Target, a bacterial thioredoxin: MLKIYKNYLATMGDRKIKVSCFQCGQTNYYPEDAGHKTVVCGRCRNPLPRPGDVVSVNSAQAVNLISHSSLPVLVDFYSDSCGPCLLMAPILDRLARRRAGELMVVKVDVERHQDLAAQLGITAVPTFIVFHRNAERGRVSGAMGEMDFSLWVARLA

Starting binder, a 73-residue helical minibinder: SEEEREEEILKQVVLTVEKLYGGDRDSMRELRKLVEDESKPEKAFELYAKLMGPSAAKEAAEQLLEELEKENQ

Predicted complex (target, then binder):
């Protein structure tokens, strides 16, 4: 029993927080002591998102993350006129904060980015998709409870 | 079967995490019991870590390790 906890702590002892750049998709180490400072991507020099923040991105940014992120990427396809999407927003925020540094969480407004929504066959909102290594790992549509959603993500990422 | 065992591990971890989301302070004792009683305790803790995140999992591992070391005195 002691070995399980010791082994987990050993793998975490040198673990660094990671985030992926929205502009080029490069996964970067994010300094734990950054505070409120702007941290930039080592590849393209654009600002990095803060670990655990959920940010609405455009089609090109989503594609960059899907194509190049070494972290899994959870995408929330939503609309401002969608009541069930509003119910899921705080659940998504809490999940992103809990998984900060090991999972990227972003949102895409399907009405503003119809090209990507059509390409991925988004026919309902909210639709959640997990991508990893340029591959779709799974998707689910509709609002769901926080534990069910967290478990669904944990099975895929 | 292995699939049935994995589903039972999942169910028990989910119940423990639901208590934590509800603010139940006894959940750490239940997590320890779950992990210690499982035939594959690494999978149980790994799922807990994914559901609660790496920060909470680190804190749980530190607390549980400390408790076990005190019992060996």
């Amino acid at each position: 029993m002691l070995k399980i906890y010791k082994n987990y702590l050993a793998t975490m002892g040198d673990r660094k927080i990671k985030v992926s750049c929205f502009q080029c998709g490069q996964t970067n180490y994010y300094p734990e002591d950054a505070g409120h400072k702007t941290v930039v991507c080592g590849r393209c020099r654009n600002p990095l998102p803060r670990p655990g923040d959920v940010v609405s991105v455009n089609s090109a940014q989503a594609v960059n993350l899907i194509s190049h992120s070494s972290l899994p990427v959870l995408v929330d396809f939503y609309s401002d006129s969608c009541g069930p999407c509003l119910l899921m927003a705080p659940i998504l925020d809490r999940l992103a904060r809990r998984r900060a540094g090991e999972l990227m969480v972003v949102k895409v407004d399907v009405e503003r980015h119809q090209d990507l929504a059509a390409q991925l066959g988004i026919t309902a909102v909210p639709t959640f998709i997990v991508f990893h290594r340029n591959a779709e790992r799974g998707r689910v549509s509709g609002a769901m409870g926080e534990m069910d959603f967290s478990l669904w993500v944990a099975r895929l990422a | 079967s292995e699939e049935e065992r994995e589903e039972e591990i999942l169910k028990q971890v989910v119940l423990t995490v639901e208590k934590l989301y509800g603010g139940d302070r006894d959940s750490m004792r239940e997590l320890r019991k779950l992990v210690e009683d499982e035939s594959k305790p690494e999978k149980a803790f790994e799922l807990y870590a994914k559901l609660m995140g790496p920060s909470a999992a680190k804190e749980a591992a530190e607390q549980l390790l400390e408790e076990l070391e005190k019992e060996n005195q």

The site was mostly helical and had two main patches. The target's N-terminal stretch offered M1, L2, I4, Y5, K6, Y8 and L9 to binder helices 2, 3 and 4. Near its C-terminus, the target presented E146, M147, S150, L151 and A154 to binder helices 1 and 3, with the charged target residues R98, R99 and E102 nearby. All structures and outcomes here were computed, and no affinity measurement backs any of them.

Each trial was made on the best design so far, called the parent, and compared with it. Changes always refer to binder residues.

Trial 1 made the change S55A and came out level with the parent by the score. Position 55, in helix 4, had no lasting contact with the target as either serine or alanine. Alanine generally suits a helix, but any such benefit did not register, and the starting design remained the parent.

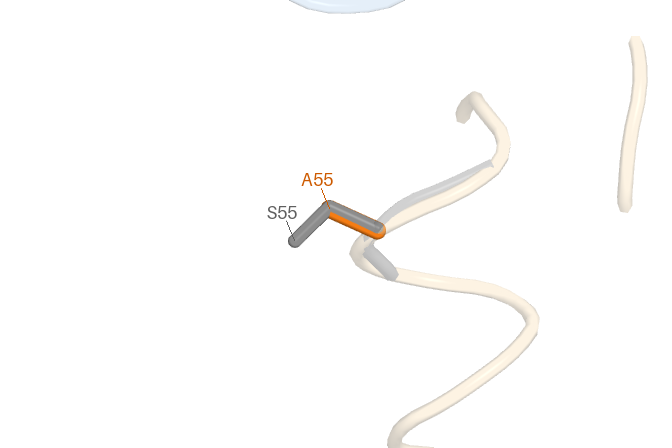
S55A, with no target residue near enough to draw; in the close-ups the old side chain is gray, the new one orange and the target's residues blue. Here and below, any dashes link polar atoms that lie close in one sampled model; the text goes by what most predictions agree on, which may be fewer bonds.

Trial 2 combined E18L, E42K and K50R, and the result was inferior by the score. In the parent, E18 in helix 1 lay against target M147, while E42 and K50 in helix 3 met target I4 and A154. The variant could not be placed reliably on the target, so there were no new contacts to read. It had lost two negative charges and gained a positive one, but no single change could be blamed. All were discarded.

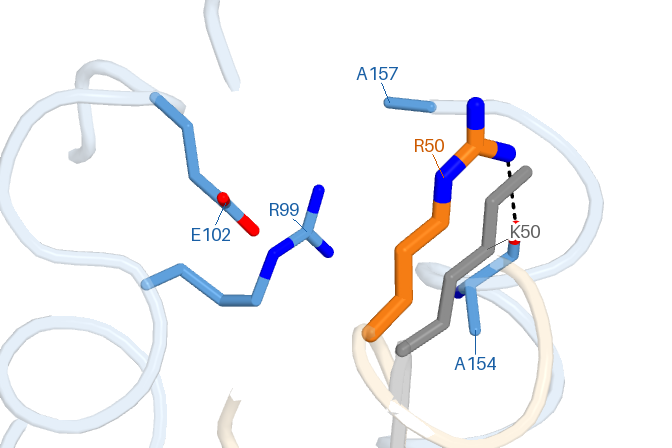
K50R, shown with target R99, E102, A154 and A157.

In trial 3, L10F, G53D and L68R together were far inferior by the score. L10 in helix 1 had rested on target L151, the loop residue G53 had only grazed target R98 and R99, and L68 in helix 4 had covered target M1, L2 and Y5. The variant's position on the target was uncertain. An arginine in that largely nonpolar patch was a plausible cause, though the bulkier F10 or the loss of a flexible glycine could also have mattered. The parent stayed.

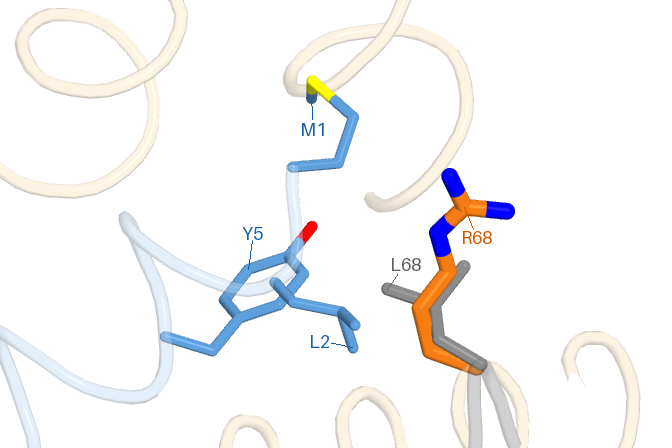
L68R beside target M1, L2 and Y5, with the variant laid onto the earlier design's pose.

The changes in trial 4 were E42N, L51F and L68K, which scored as inferior and were dropped. N42 still touched target I4. F51, in helix 3, kept the leucine's packing on target S150 and L151 and its backbone hydrogen bond to target R98. The clearest difference was at K68, which held on to target L2 but lost M1 and Y5. Binder Y21 also slipped off target E146. Poorer coverage of the N-terminal patch may have contributed, but the trial did not isolate it.

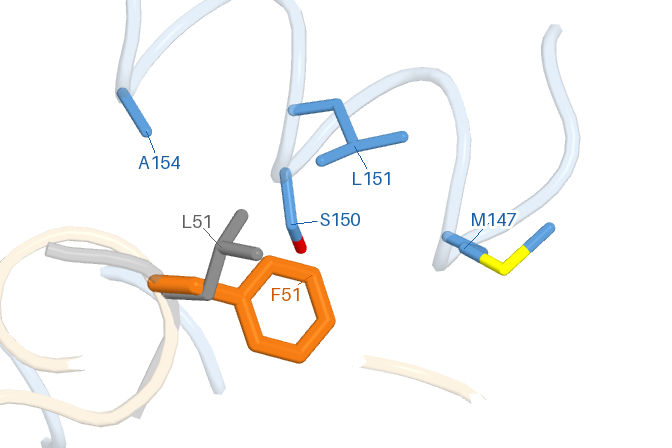
L51F among target M147, S150, L151 and A154.

Trial 5 introduced L10M, E18P and L64I, and the score was about unchanged. I64 in helix 4 packed on target Y5 just as leucine had. Helix 1 loosened: M10 lost target L151, P18 lost target M147, and binder V14 left both. Elsewhere, binder E6 reached target M1, and binder K50 came against target R99, bringing like charges close. The tie, even with a proline in the helix, suggested that these helix 1 contacts had some slack. Nothing was carried forward.

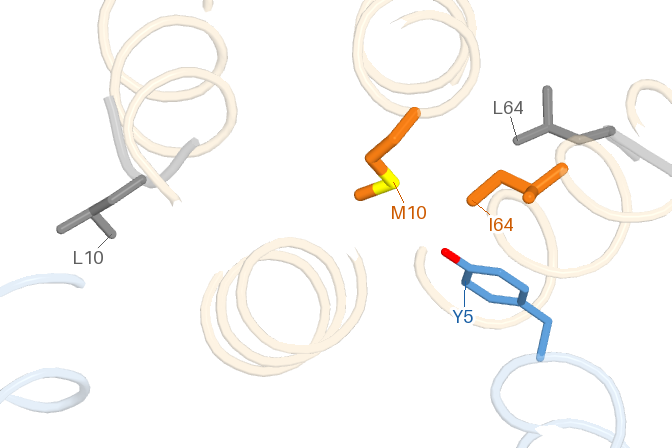
L64I and L10M, with target Y5 drawn and the old binder laid onto the new pose.

L47A, in trial 6, was neither superior nor inferior by the score. This helix 3 leucine had merely brushed target L151 and A154, and alanine had no regular contact. Binder E7 gained a salt bridge to target R155 and binder K50 a hydrogen bond to the backbone of target A154, while losses included the backbone bond from binder L51 to target R98. These shifts may have offset one another, and the parent was retained.

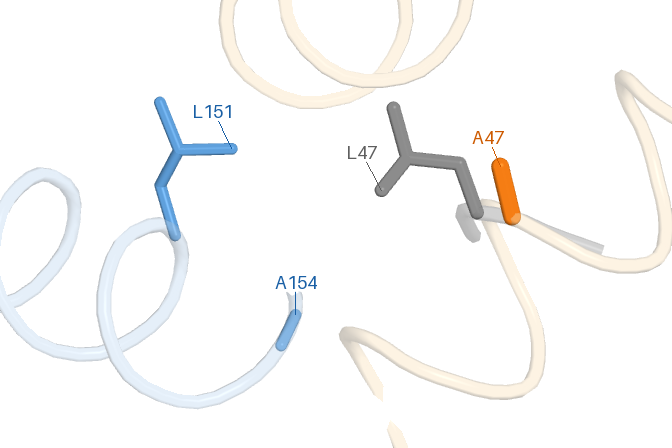
L47A near target L151 and A154.

Trial 7 tested L65Y, which tied with the parent by the score. In helix 4, L65 had packed on target L2 and K6. Tyrosine kept both and also reached target Y5, although binder A61 lost its own contact with that ring. The position apparently had room for a larger side chain with a broad nonpolar face, but gained nothing from it, so leucine stayed.

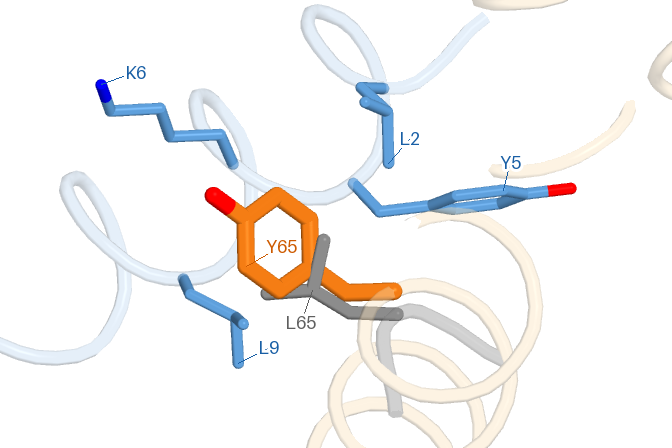
L65Y with target L2, Y5, K6 and L9.

Trial 8 took E42K alone, and it was inferior by the score. Lysine packed on target I4 as glutamate had, while binder V14 lost target M147 and binder P54 lost target E102. The local contacts did not explain the drop, though a longer-range effect of reversing the charge was possible. The change was rejected, and it may have accounted for part of the loss in trial 2.

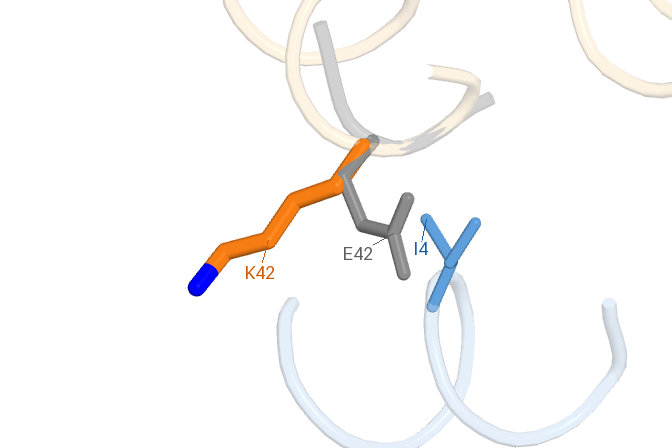
E42K next to target I4.

For trial 9, E36Q, K50L and N72Y were combined, giving a design far inferior by the score. E36 in helix 2 had touched target M1, K50 had leaned on target A154, and N72 at the end of helix 4 had skimmed target L2. No dependable arrangement of the complex emerged. Making these positions less charged or more hydrophobic did not pay as a set, and the cause could not be narrowed further. The parent was unchanged.

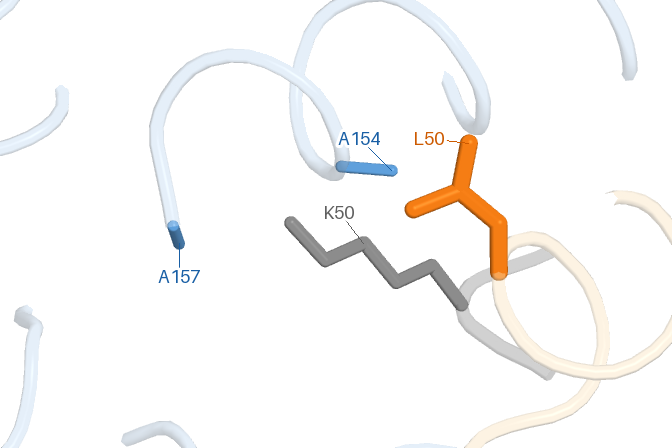
K50L beside target A154 and A157.

Trial 10 brought together Y21F, E36R and F45M and finished about even by the score. Y21 in helix 1 had hydrogen-bonded to target R98 and packed on target R98, E146 and M147. Phenylalanine, lacking the hydroxyl, kept only M147. R36 left target M1, and M45 in helix 3 kept target Y8 but lost Y5. Binder A61 picked up target Y8, and binder K50 met target R99. The contacts did not explain why so many losses cost so little, but the Y21 hydroxyl was evidently dispensable in this combination. None of the changes was kept.

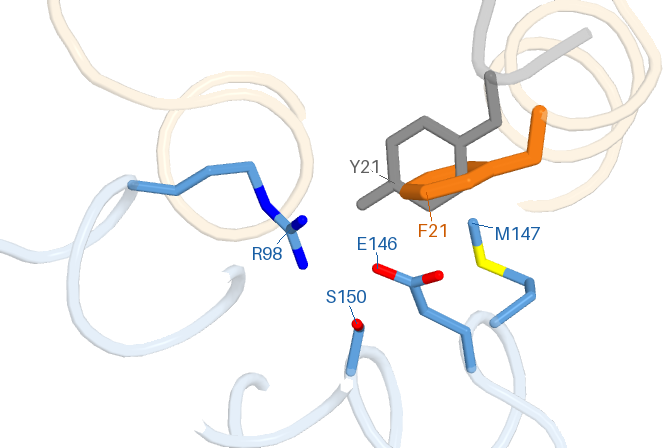
Y21F with target R98, E146, M147 and S150.

Trial 11 made the changes T16I, D37N and P41E, and the variant was superior by the score. Neither position 16 in helix 1 nor position 37 in a loop held a steady target contact, before or after. In helix 3, P41 had packed on target M1 and I4. Glutamate preserved that packing and extended to target Y5, with which it formed a hydrogen bond. Binder Y21 also gained a hydrogen bond to target S150, while binder V35 lost target Y5 and binder A49 lost target Y8.

Glutamate can lay its methylene groups against nonpolar neighbors while its carboxylate accepts a bond from a tyrosine hydroxyl. That made P41E an appealing explanation, but it was never tested alone. All three changes went into the new parent.

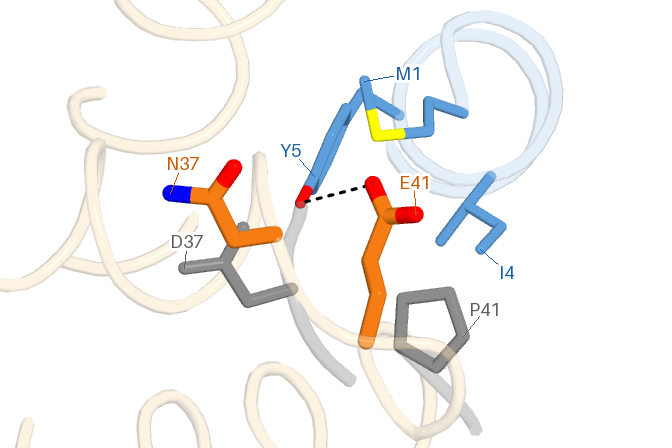
P41E and D37N, shown with target M1, I4 and Y5.

In trial 12, P54K proved far inferior to this new parent by the score. The proline, in helix 4, had sat against target M12 and E102. Lysine made only glancing contact with those residues and with target Y8, R15 and A100, and it formed no salt bridge to E102. Binder Y21 lost target R98 and E146, and binder K50 drew close to the like-charged target R99. A compact, rigid residue probably fitted this arginine-bordered spot better than a long positive one. P54 was kept.

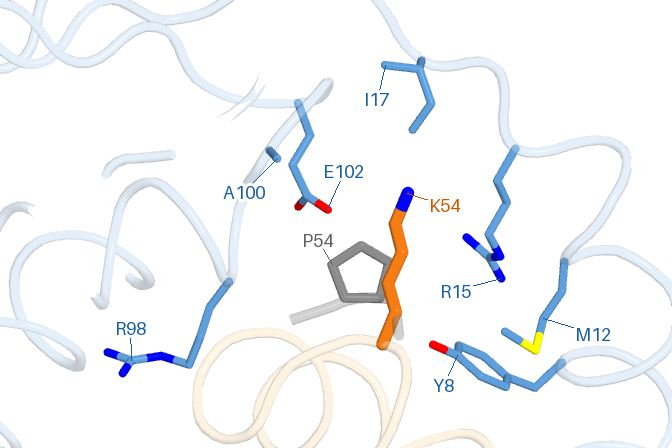
P54K surrounded by target Y8, M12, R15, I17, R98, A100 and E102.

Trial 13 was L51N, far inferior by the score. Asparagine kept the packing on target S150 and L151 and the backbone bond to target R98. It even added hydrogen bonds to target S150 and to the backbone of target L151. Binder Y21, however, lost target R98 and E146. The new bonds probably could not repay the cost of burying a polar amide where leucine had offered a nonpolar surface, and the change was discarded.

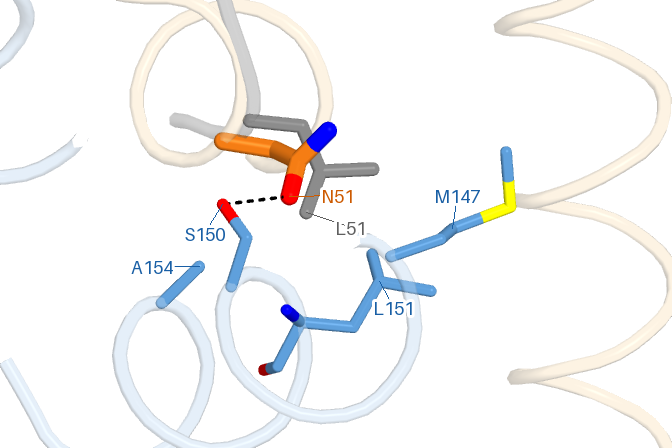
L51N with target M147, S150, L151 and A154.

E36W, L51Y and A57V made up trial 14, which the score placed far below the parent. E36 had been only lightly in touch with target M1, L51 had been seated on target S150 and L151, and A57 in helix 4 had lain against target Y8. The variant had no trustworthy binding geometry. Each replacement was larger than the original, so crowding was a reasonable guess, though its location was unknown. None was adopted.

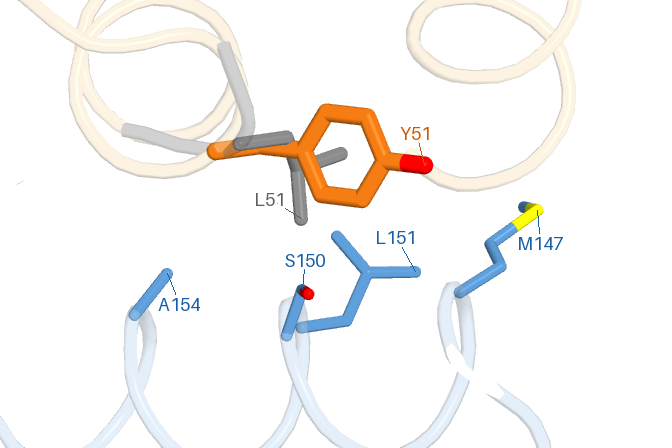
L51Y, drawn with target M147, S150, L151 and A154.

Trial 15 tried L68M, and the score judged it inferior. Methionine reached the same target residues as leucine: M1, L2 and Y5. Binder V35 regained target Y5, but binder E41 lost its hydrogen bond to that residue and binder Y21 lost target S150. Together with the lysine and arginine variants, this suggested that the patch preferred leucine's branched shape to a longer, more flexible chain, even a nonpolar one. L68 remained.

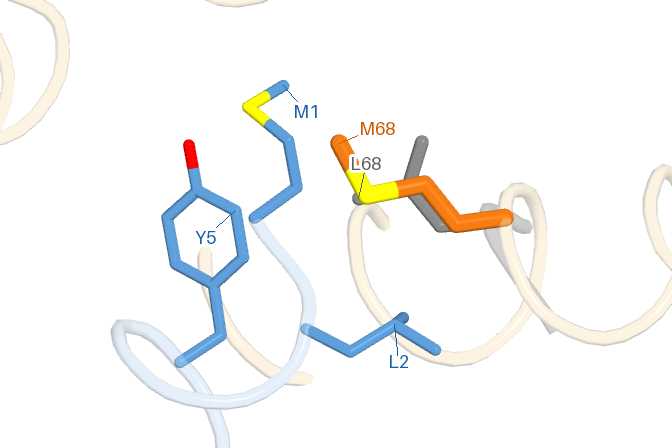
L68M against target M1, L2 and Y5.

With L51A, trial 16 was far inferior by the score. Alanine still touched target S150 and L151, and the bond to target R98 survived, as it needed only the backbone. Binder V14 lost target M147, and binder Y21 again came away from target R98. A methyl group likely filled too little of the space. Since smaller, polar and aromatic replacements had all appeared in inferior designs, leucine's size and nonpolar character both seemed to matter, and it was retained.

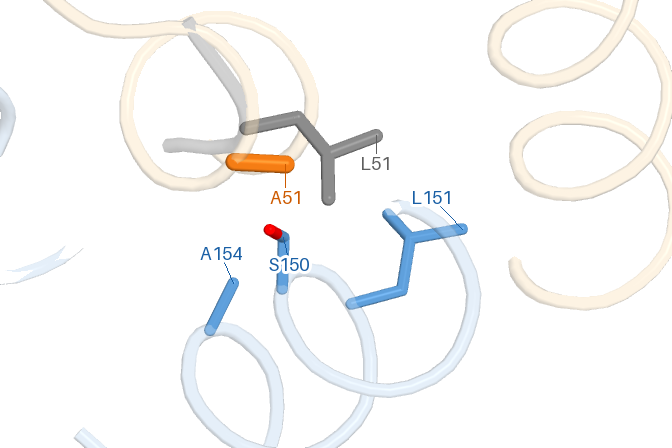
L51A near target S150, L151 and A154.

Trial 17 changed L64R and came out far inferior by the score. Arginine still lay on target Y5, and binder E38 gained contacts with target M1 and I4. Across the interface, though, binder Y21 lost target E146 and S150. Isoleucine had been tolerated here in trial 5, so the long, charged side chain probably disturbed nonpolar packing around the target's ring or within the binder. The parent stood.

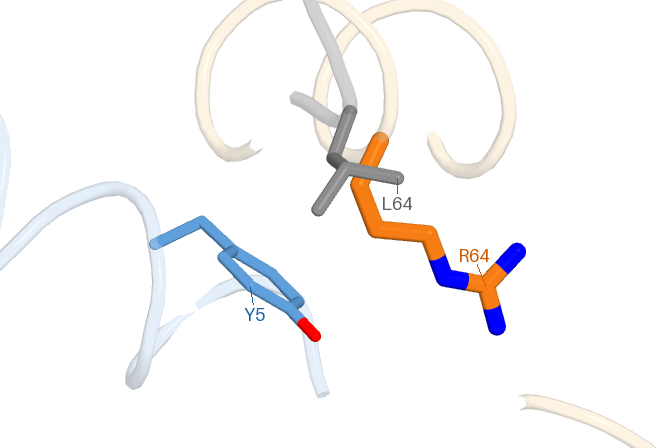
L64R beside target Y5.

The change in trial 18, L65D, was far inferior by the score. Aspartate gave up target L2 and K6 and touched only target M1, with no salt bridge to the lysine. Binder E41 lost target M1, and binder Y21 lost target S150. Since tyrosine had been tolerated, the position seemed to need a sizable nonpolar surface. Aspartate supplies little of that and is also a poor helix former. The change was not kept.

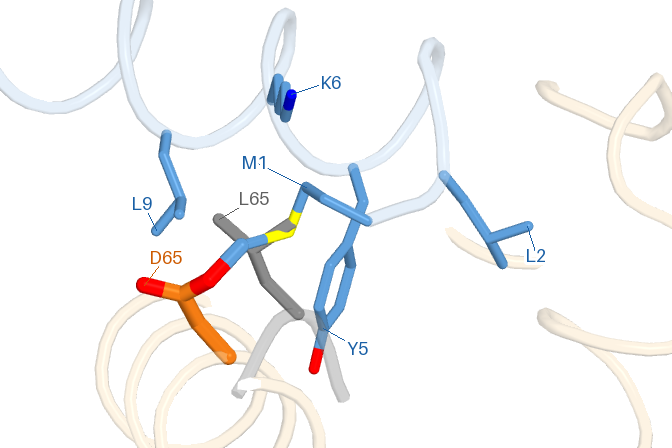
L65D with target M1, L2, Y5, K6 and L9.

Trial 19 made the change L31F, which was superior by the score and was kept. Neither leucine nor phenylalanine at this helix 2 position made sustained contact with the target, so direct contacts did not explain the gain. The larger ring may have improved packing among the binder's own helices and steadied the binding face.

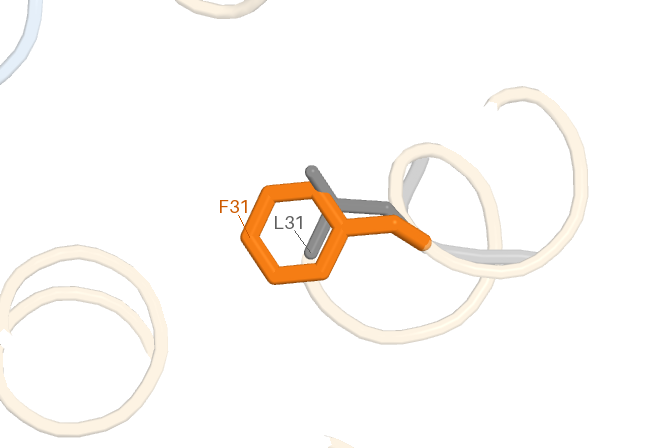
L31F, with no target residue close enough to be drawn.

The best design overall carried T16I, L31F, D37N and P41E: SEEEREEEILKQVVLIVEKLYGGDRDSMREFRKLVENESKEEKAFELYAKLMGPSAAKEAAEQLLEELEKENQ

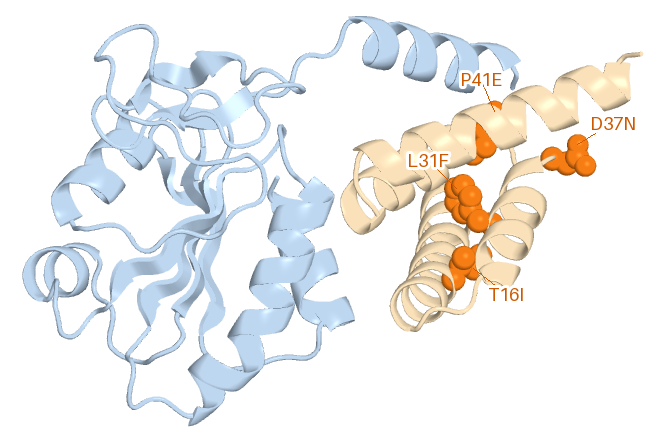
The whole final complex, with the target pale blue, the binder pale orange and the side chains that differ from the start as orange spheres.

This design was far superior to the start by the score, and its interface was predicted with confidence. Of its changed residues, only E41 was in steady contact with the target. It packed on target M1 and I4, although its hydrogen bond to target Y5 did not persist in the final model.

On the target's N-terminal patch, the predictions favored a nonpolar face on binder helix 4. That meant leucine at 68 over target M1, L2 and Y5, leucine or isoleucine at 64 against target Y5, and leucine or tyrosine at 65 against target L2 and K6. Binder F45, A57 and A61 covered target Y5, Y8 and L9, though none was varied alone. Glutamate suited the edge by target I4, clearly ahead of lysine at 42 and part of a superior combination at 41.

On the other side, the predictions favored leucine at binder position 51 against target M147, S150 and L151, and proline over lysine at 54 near target M12, R15 and E102. Binder V14, V17, E18 and Y21 gathered around target M147. Y21 also bonded to target R98 and S150, contacts that often faded in inferior designs, although phenylalanine was tolerated in one combination. Behind the interface, phenylalanine was preferred to leucine at 31.

The predictions argued against charges at binder positions 64, 65 and probably 68, methionine at 68, lysine at 42 or 54, and a small or polar residue at 51. They favored keeping well-fitted nonpolar side chains on both patches, even when a polar replacement offered extra hydrogen bonds.